Client: The target is a probable disulfide isomerase from Alphaproteobacteria: MTILSRRLLLVAAAGASLVLAGCGKGAGPTASAEDMTLGDANAPVKVVEYASVTCSHCAAFNETTFPQFKAKYIDTGKVHYTFKEFLTPPEQVAAAGFLVARCAGKDKYFTVIDALFRSQQEMFQSGDMRGGLLRVAQSAGMTEAQFNACIQDEAALKALNDRVEKAIRQDGISATPTFVVNGKKVKEGDITLAELDAAIAEASK

The starting nanobody, numbered sequentially, is: QLQLVESGGGLVQAGGSMRLSCAASRNLLIVYMGWHRQAPGKQRELVAKIVFNTIIYADSVKGRFTISRDNTKNTVYLQMNSLKVEDTAVYYCAAGLLRGLKEYWGQGTQVTVSS

The two are predicted to dock like this:
């Protein structure tokens, strides 16, 4: 009886320590398994962008700054980049755009996101949101039938909802674009390459 | 085809309260539901909406209006308190759906706030 009581105390203490240590190693404000990422997962700096494909400032960043940021930091292994989906008006168009990007597959996700941003102004000016999204889906190799099935997927819509709700409630996001560098929110709104340079340099120290 | 059925509305004195409701006829892939309003000679403007589970209010109604939802009935409610003459408008229920990528609108209900 006395041997079992000492073993139970040691197991309980070790179990409690292992549980606390395991909890301490949990995911921070970085990518989850469902998040879409670019660059080396082991890069020393983690950059997270919260964005919506219907946000005009997000489209501007994508067209003017993101290519230089990617070439300088992502393609060189200095930054691990995570894109986190967010909804802005018209929210049903943003949701459909993200569903299309995910339906295209992980290897095409960022190509589709780029195409959605570059098509945004034309879609809004014409008012033909469905036609614009369909053309982007078809450029990624989807048929119209696959596009229709994609944007009618209730489970995928719920998963998107859960990711957006997590961004709002857990990450405190209320505007797009929002940039987080190593867990520190560094900008709400347009960010310049110079501002990214400064934030990444600070995070590297 | 989705139908939005509004109820409530009518005449109320300034400082009074009123509750609007809007029921969606089907449980579809609804991204948001809410209300817009249009005063005489004005453009239609957002009042309040629920996007997934996030609530958004126009600045002019914050603290006075409350939007809520009954998920079992696909119904949203607008509780309007401390009503002002400036709240006089036709109130339209709206929903944004993935199917067709369109906004769907109710017929509207008149709210008149008398001084």
């Amino acid at each position: 009886m006395t041997i079992l009581s000492r073993r139970l105390l040691l197991v309980a203490a070790a179990g409690a320590s292992l549980v606390l240590a395991g909890c301490g190693k949990g995911a921070g404000p970085t990518a989850s398994a469902e998040d879409m990422t670019l660059g080396d997962a082991n890069a020393p700096v983690k950059v997270v962008e919260y964005a919506s494909v219907t946000c005009s400032h997000c489209a501007a960043f994508n067209e003017t700054t993101f290519p230089q940021f990617k070439a300088k930091y992502i393609d060189t292994g200095k930054v691990h980049y995570t894109f986190k989906e967010f909804l802005t008006p018209p929210e049903q168009v943003a949701a459909a755009g993200f569903l299309v990007a995910r339906c295209a597959g992980k290897d095409k996700y960022f190509t589709v996101i780029d195409a959605l941003f570059r098509s945004q102004q034309e879609m809004f000016q014409s008012g033909d949101m469905r036609g614009g999204l369909l053309r982007v889906a078809q450029s990624a190799g989807m048929t119209e039938a696959q596009f229709n099935a994609c944007i009618q997927d209730e489970a995928a819509l719920k998963a998107l909802n859960d990711r957006v709700e997590k961004a709002i409630r857990q990450d405190g996001i209320s505007a797009t674009p929002t940039f987080v560098v190593n867990g520190k929110k560094v900008k709400e709104g347009d960010i310049t390459l110079a501002e990214l340079d400064a934030a990444i340099a600070e995070a590297s120290k | 085809q989705l139908q939005l059925v509004e109820s409530g509305g009518g005449l109320v004195q300034a400082g009074g309260s009123m509750r609007l409701s809007c029921a969606a006829s089907r449980n579809l892939l609804i991204v948001y539901m809410g209300w817009h309003r249009q005063a005489p000679g004005k453009q239609r403007e957002l009042v309040a909406k629920i996007v997934f589970n996030t609530i958004i209010y126009a600045d002019s109604v914050k603290g006075r209006f409350t939007i809520s939802r009954d998920n079992t009935k696909n119904t949203v409610y607008l509780q309007m308190n401390s009503l002002k003459v400036e709240d006089t408008a036709v109130y339209y229920c709206a929903a944004g759906l993935l199917r067709g990528l369109k906004e769907y609108w109710g017929q509207g209900t008149q709210v008149t706030v008398s001084s």

Consultant: Every structure and outcome here is predicted, not measured.

Client: The first variant combines Val31Ala, Leu97His and Leu98Arg. Val31 touches target Glu91 and Gln92, Leu97 grazes Gln92, and Leu98 meets Ala95, Ala96 and Leu157. Where does it land relative to the starting template?

Consultant: Far below it, with no reliable binding pose predicted. Arginine may suit that nonpolar patch poorly, though any of the replacements could contribute.

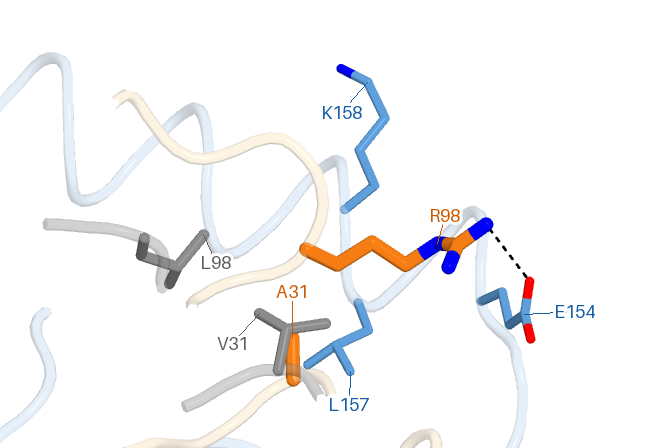
Leu98Arg and Val31Ala, with old side chains gray, new ones orange, and target Glu154, Leu157 and Lys158 blue. In every panel, a dashed line is a polar contact in that particular model; a bond that most other predictions lack is treated as absent in the text.

Client: Tyr32 skims target Glu91 and Gln92, Phe52 touches Leu87, Leu157 and Asn161, and Asn53 has a backbone hydrogen bond with Glu165. Do Tyr32Pro, Phe52Leu and Asn53Ser together hurt or help?

Consultant: They hurt predicted binding badly, leaving no convincing pose. Proline may distort the CDR1 backbone.

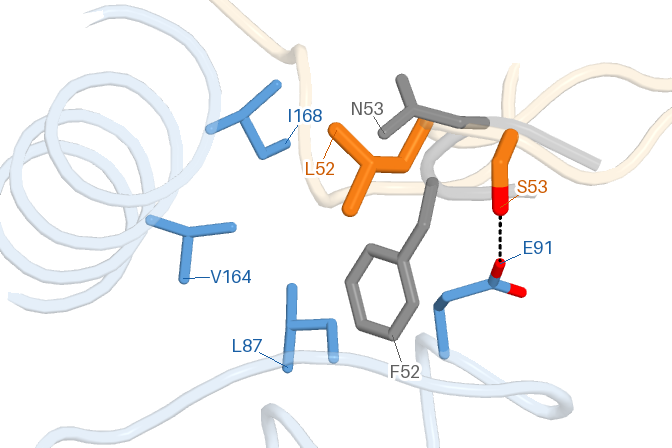
Phe52Leu and Asn53Ser with target Leu87, Glu91, Val164 and Ile168.

Client: Would Leu98Ile alone, facing target Ala95, Ala96 and Leu157, leave binding unaffected?

Consultant: No, predicted binding rises, and this becomes the template. Ile98 trades target Ala95 for Ile151. Binder Leu101 gains Gln92 and Val93, while binder Lys102 gains a backbone hydrogen bond with Gln92. Isoleucine's different branching may seat CDR3 better while keeping the contact nonpolar.

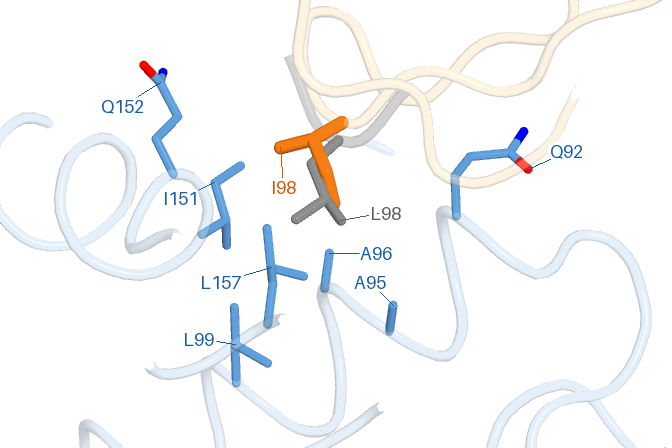
Leu98Ile with target Ala95, Ala96, Ile151 and Leu157.

Client: Val51 rests against target Glu91. What affinity change is expected for Val51Asn?

Consultant: A large decrease. Asn51 hardly reaches Glu91, and binder Ile98 and Leu101 lose target Leu157 and Ala96, respectively. Valine's compact, nonpolar shape may help position the whole interface.

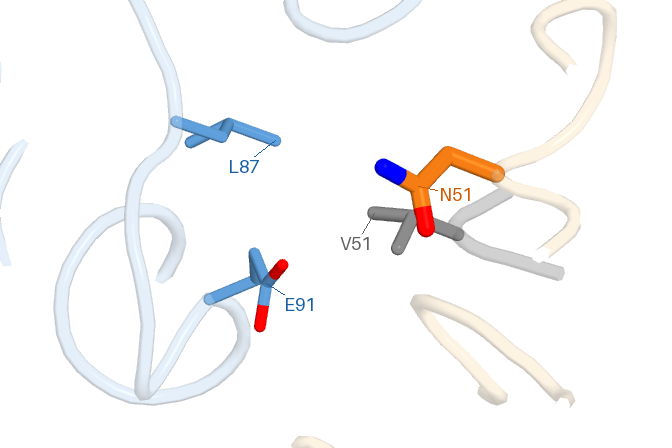
Val51Asn with target Leu87 and Glu91.

Client: Gly96 brushes target Gln92, Lys102's hydrogen-bond partner. Is Gly96His with Lys102Tyr going to bind worse?

Consultant: Yes, far worse in the prediction, with no dependable pose. Histidine may crowd the base of CDR3, or tyrosine may disturb the loop.

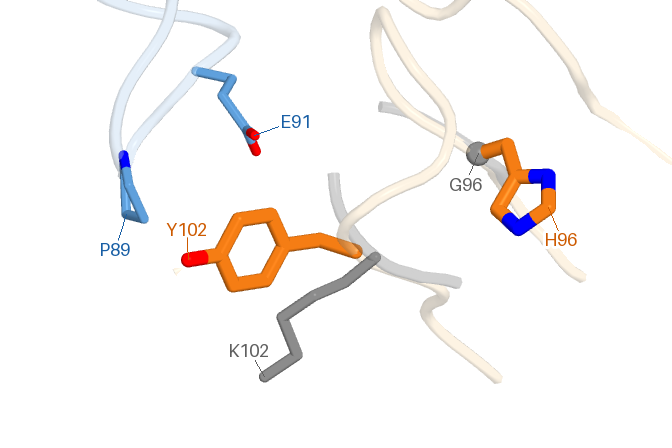
Gly96His and Lys102Tyr with target Pro89 and Glu91.

Client: Val31 contacts target Glu91 and Gln92, and Leu97 just reaches Gln92. Where does Val31Asp with Leu97Ile land?

Consultant: Far below the template, without a credible predicted pose. Repulsion between aspartate and target Glu91 is plausible, but neither replacement is isolated.

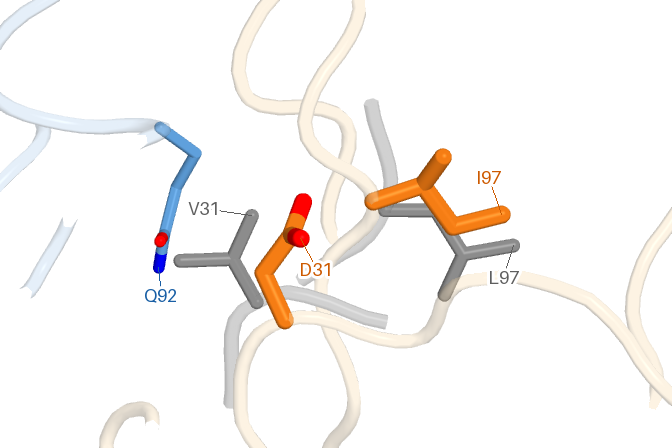
Val31Asp and Leu97Ile with target Gln92.

Client: Back at the valine beside target Glu91, does Val51Tyr hurt or help?

Consultant: It greatly hurts modelled binding. Tyr51 only grazes target Leu87 and Glu91, and binder Leu101 loses Gln92 and Ala96. The ring probably fits poorly in valine's space.

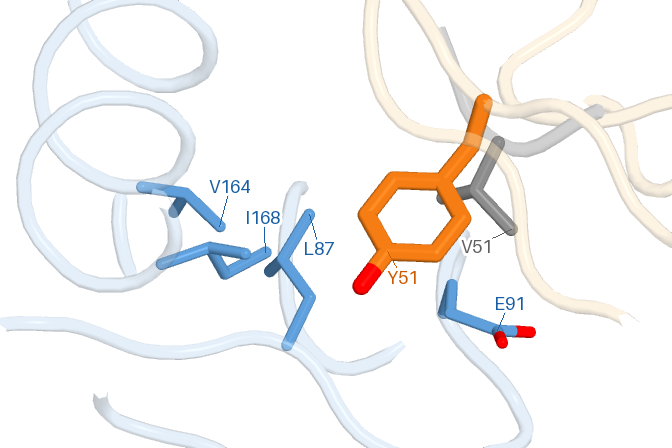
Val51Tyr with target Leu87, Glu91, Val164 and Ile168.

Client: Leu101 nestles among target Gln92, Val93, Ala96, Arg130 and Leu133. Would Leu101Asp leave binding unaffected?

Consultant: No, predicted binding drops sharply, and no trustworthy pose remains. Burying a charge in this largely nonpolar pocket likely costs more than target Arg130 can repay.

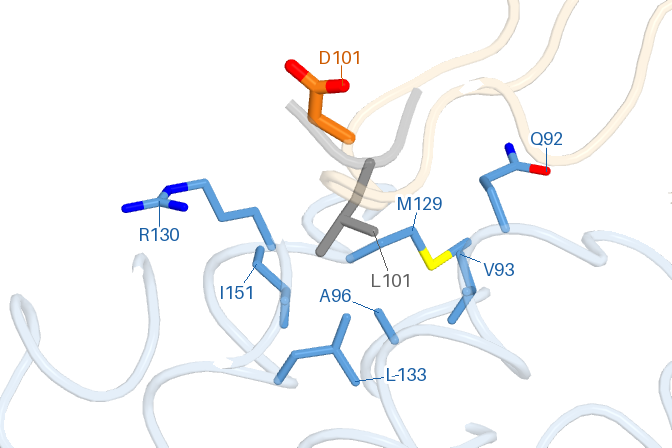
Leu101Asp with target Val93, Ala96, Arg130 and Leu133.

Client: Leu29 touches target Gln152 and Glu154, while Val31 touches Glu91 and Gln92. What affinity change is expected from Leu29Asn with Val31Ile?

Consultant: None to speak of, so the template stays. Asn29 contacts target Leu157 instead, Ile31 keeps valine's partners, and binder Leu101 loses Val93. Both replacements may be tolerated, or their effects may cancel.

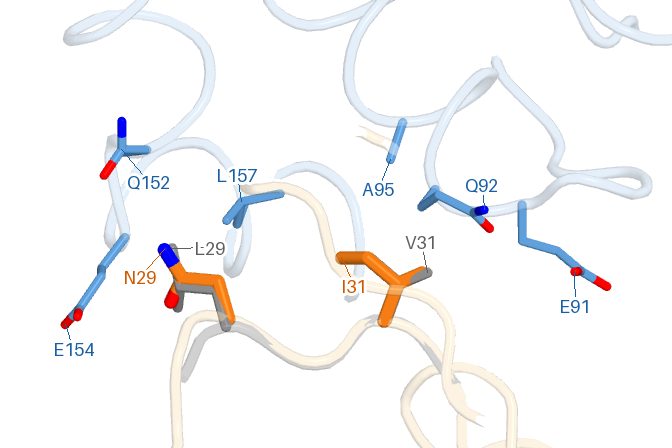
Leu29Asn and Val31Ile with target Glu91, Gln92, Gln152, Glu154 and Leu157.

Client: Thr54 leans on target Ile168, and Leu97 skims Gln92. Is Thr54His with Leu97Val going to bind worse?

Consultant: No, it is predicted to bind better, and both carry forward. Each keeps its predecessor's contact, and binder Leu101 loses target Gln92, so the contacts don't explain the gain.

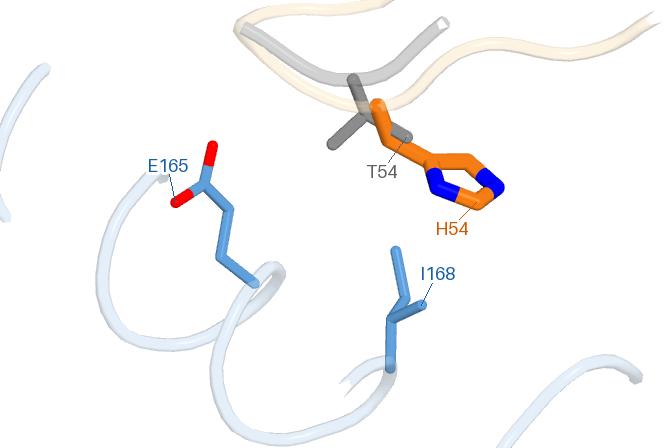
Thr54His with target Glu165 and Ile168.

Client: Leu29 now meets target Gln152, Glu154 and Leu157; Phe52 meets Leu87 and Asn161; Asn53 grazes Asn161, Glu165 and Arg169. Where do Leu29Ile, Phe52Leu and Asn53Ser together land?

Consultant: Above the template in predicted binding, so all three are kept. Ser53 hydrogen-bonds to target Asn161 and Glu165, with a backbone bond to Asn161 too. Leu52 trades target Leu87 for Leu157, which binder Ile29 and Ile98 lose. Serine's short hydroxyl side chain may suit this polar helix face. The same replacements at 52 and 53 fare badly alongside Tyr32Pro, casting suspicion on that proline, although the templates differ.

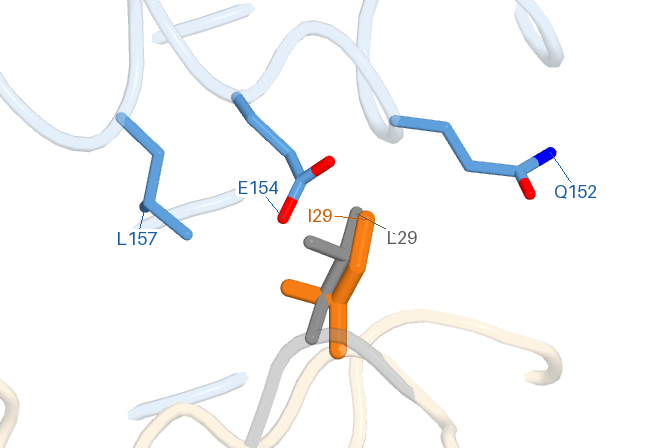
Leu29Ile with target Gln152, Glu154 and Leu157.

Client: Val31 touches target Glu91, Gln92 and Ala95; Val51 touches Glu91; Ile98 touches Ala96, Ile151 and Gln152. Does combining Val31Leu, Val51Phe and Ile98Trp hurt or help?

Consultant: It hurts computed binding severely. Phe51 adds target Leu87, and Trp98 reaches Ala95, Leu99 and Leu157, but Leu31 retains only Gln92. The binder shifts, and its Ser53 loses the backbone bond with Asn161. The combined bulk probably pushes it out of register.

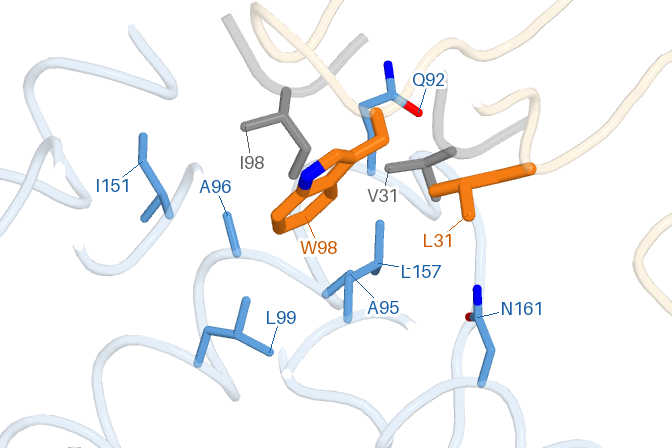
Ile98Trp and Val31Leu with target Gln92, Ala95, Leu99, Ile151 and Leu157.

Client: Leu52 contacts target Leu157 and Asn161, and Ser53 bonds with Asn161 and Glu165. Would Leu52Ile with Ser53Gly leave binding unaffected?

Consultant: No, predicted binding drops. Ile52 loses target Leu157, and Gly53 keeps only the backbone bond with Asn161. Lost packing, the missing hydroxyl or both could be responsible.

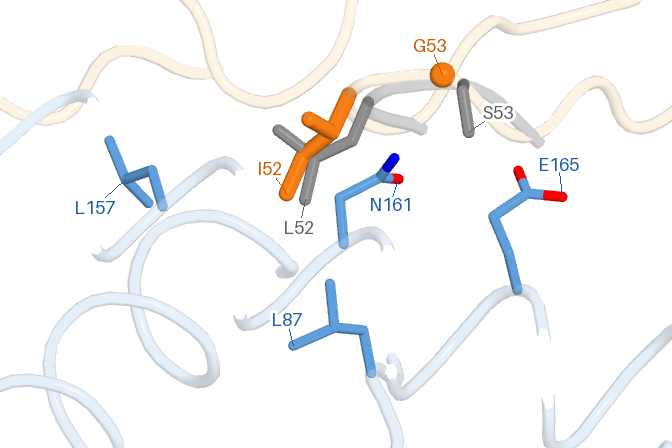
Leu52Ile and Ser53Gly with target Leu157, Asn161 and Glu165.

Client: Leu101 sits among target Val93, Ala96, Met129, Arg130 and Leu133, and Lys102 has its backbone bond with Gln92. What affinity change is expected from Leu101Phe with Lys102Val?

Consultant: A decrease. Phe101 additionally reaches target Phe147 and Ile151, but the Gln92 bond disappears, and binder Ile98 loses Ile151 and Gln152. The ring may displace its neighbors, or valine may alter the backbone.

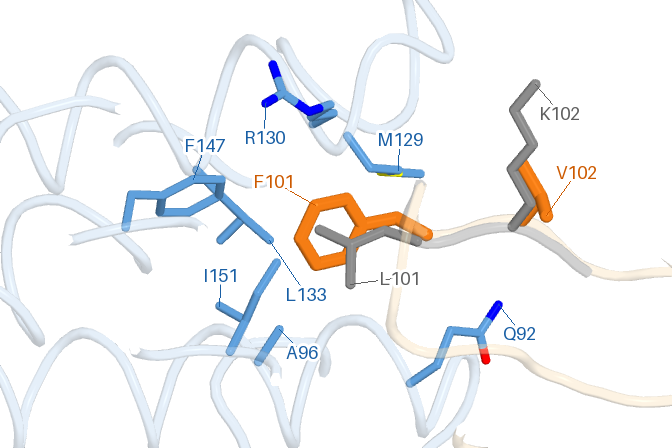
Leu101Phe and Lys102Val with target Gln92, Leu133, Phe147 and Ile151.

Client: Tyr32 lies against target Glu91, Ile55 has no lasting contact, and Gly100 brushes target Arg130. Is the variant with Tyr32Met, Ile55Pro and Gly100Asp going to bind worse?

Consultant: No, better by prediction, and it becomes the template. Those positions keep their contact pattern, but binder Leu52 gains target Leu87, binder Leu101 regains Gln92, and binder Arg99 takes over Gln152 from Ile98. The benefit may come indirectly through loop shape, as Asp100 shows no salt bridge with Arg130.

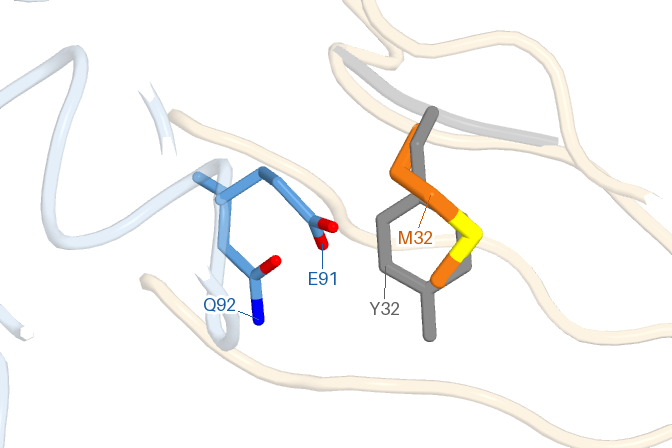
Tyr32Met with target Glu91 and Gln92.

Client: Ser53 bonds with target Asn161 and Glu165, Arg99 touches Gln152, and Leu101 fills its pocket. Where do Ser53Arg, Arg99Gly and Leu101Val together land?

Consultant: Below the template in modelled binding. Arg53 loses the hydrogen bonds, Gly99 makes only glancing contacts, and Val101 loses target Gln92, Ala96 and Met129. Arginine may be too long and valine too short, but their effects cannot be separated.

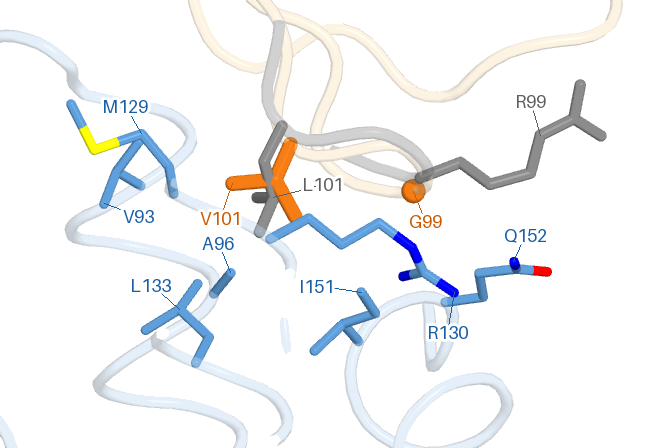
Leu101Val and Arg99Gly with target Val93, Ala96, Met129, Arg130 and Gln152.

Client: Which design is best overall?

Consultant: The one carrying Leu29Ile, Tyr32Met, Phe52Leu, Asn53Ser, Thr54His, Ile55Pro, Leu97Val, Leu98Ile and Gly100Asp. It has a confidently modelled interface and is predicted to bind far better than the start: QLQLVESGGGLVQAGGSMRLSCAASRNLIIVMMGWHRQAPGKQRELVAKIVLSHPIYADSVKGRFTISRDNTKNTVYLQMNSLKVEDTAVYYCAAGVIRDLKEYWGQGTQVTVSS

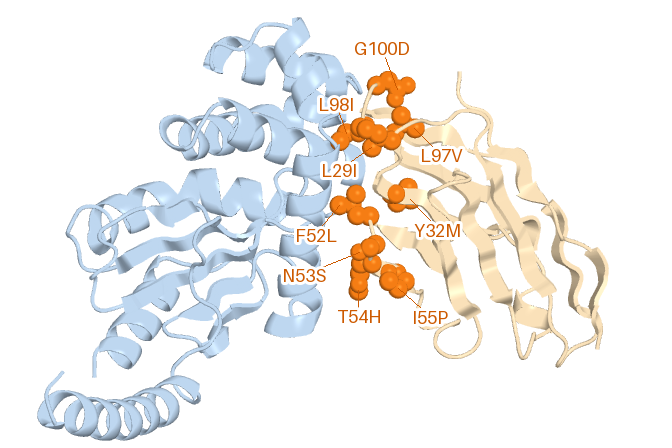
The final complex, with the target pale blue, the binder pale orange and side chains differing from the start as orange spheres.

Client: What does this target want from a binder?

Consultant: The predictions favor medium-sized aliphatic side chains in CDR3: Ile98 against target Ala95, Ala96 and Ile151, and Leu101 among Val93, Met129 and Leu133. Around target Glu91 and Gln92, they favor the binder's compact Val31 and Val51, accompanied by a salt bridge from Lys49, which is never varied, and a backbone bond from Lys102. Along target Leu157 to Ile168, they favor binder Leu52 for packing, small Ser53 for hydrogen bonds and His54, though each arrives with other replacements. Position 29 appears more tolerant.

They argue against aspartate at binder position 101 and asparagine or tyrosine at 51. Combined replacements also cast doubt on charge at 31 or 98, proline at 32, and large rings at 98 or 101, which reach more of the target but may unseat the contacts around them.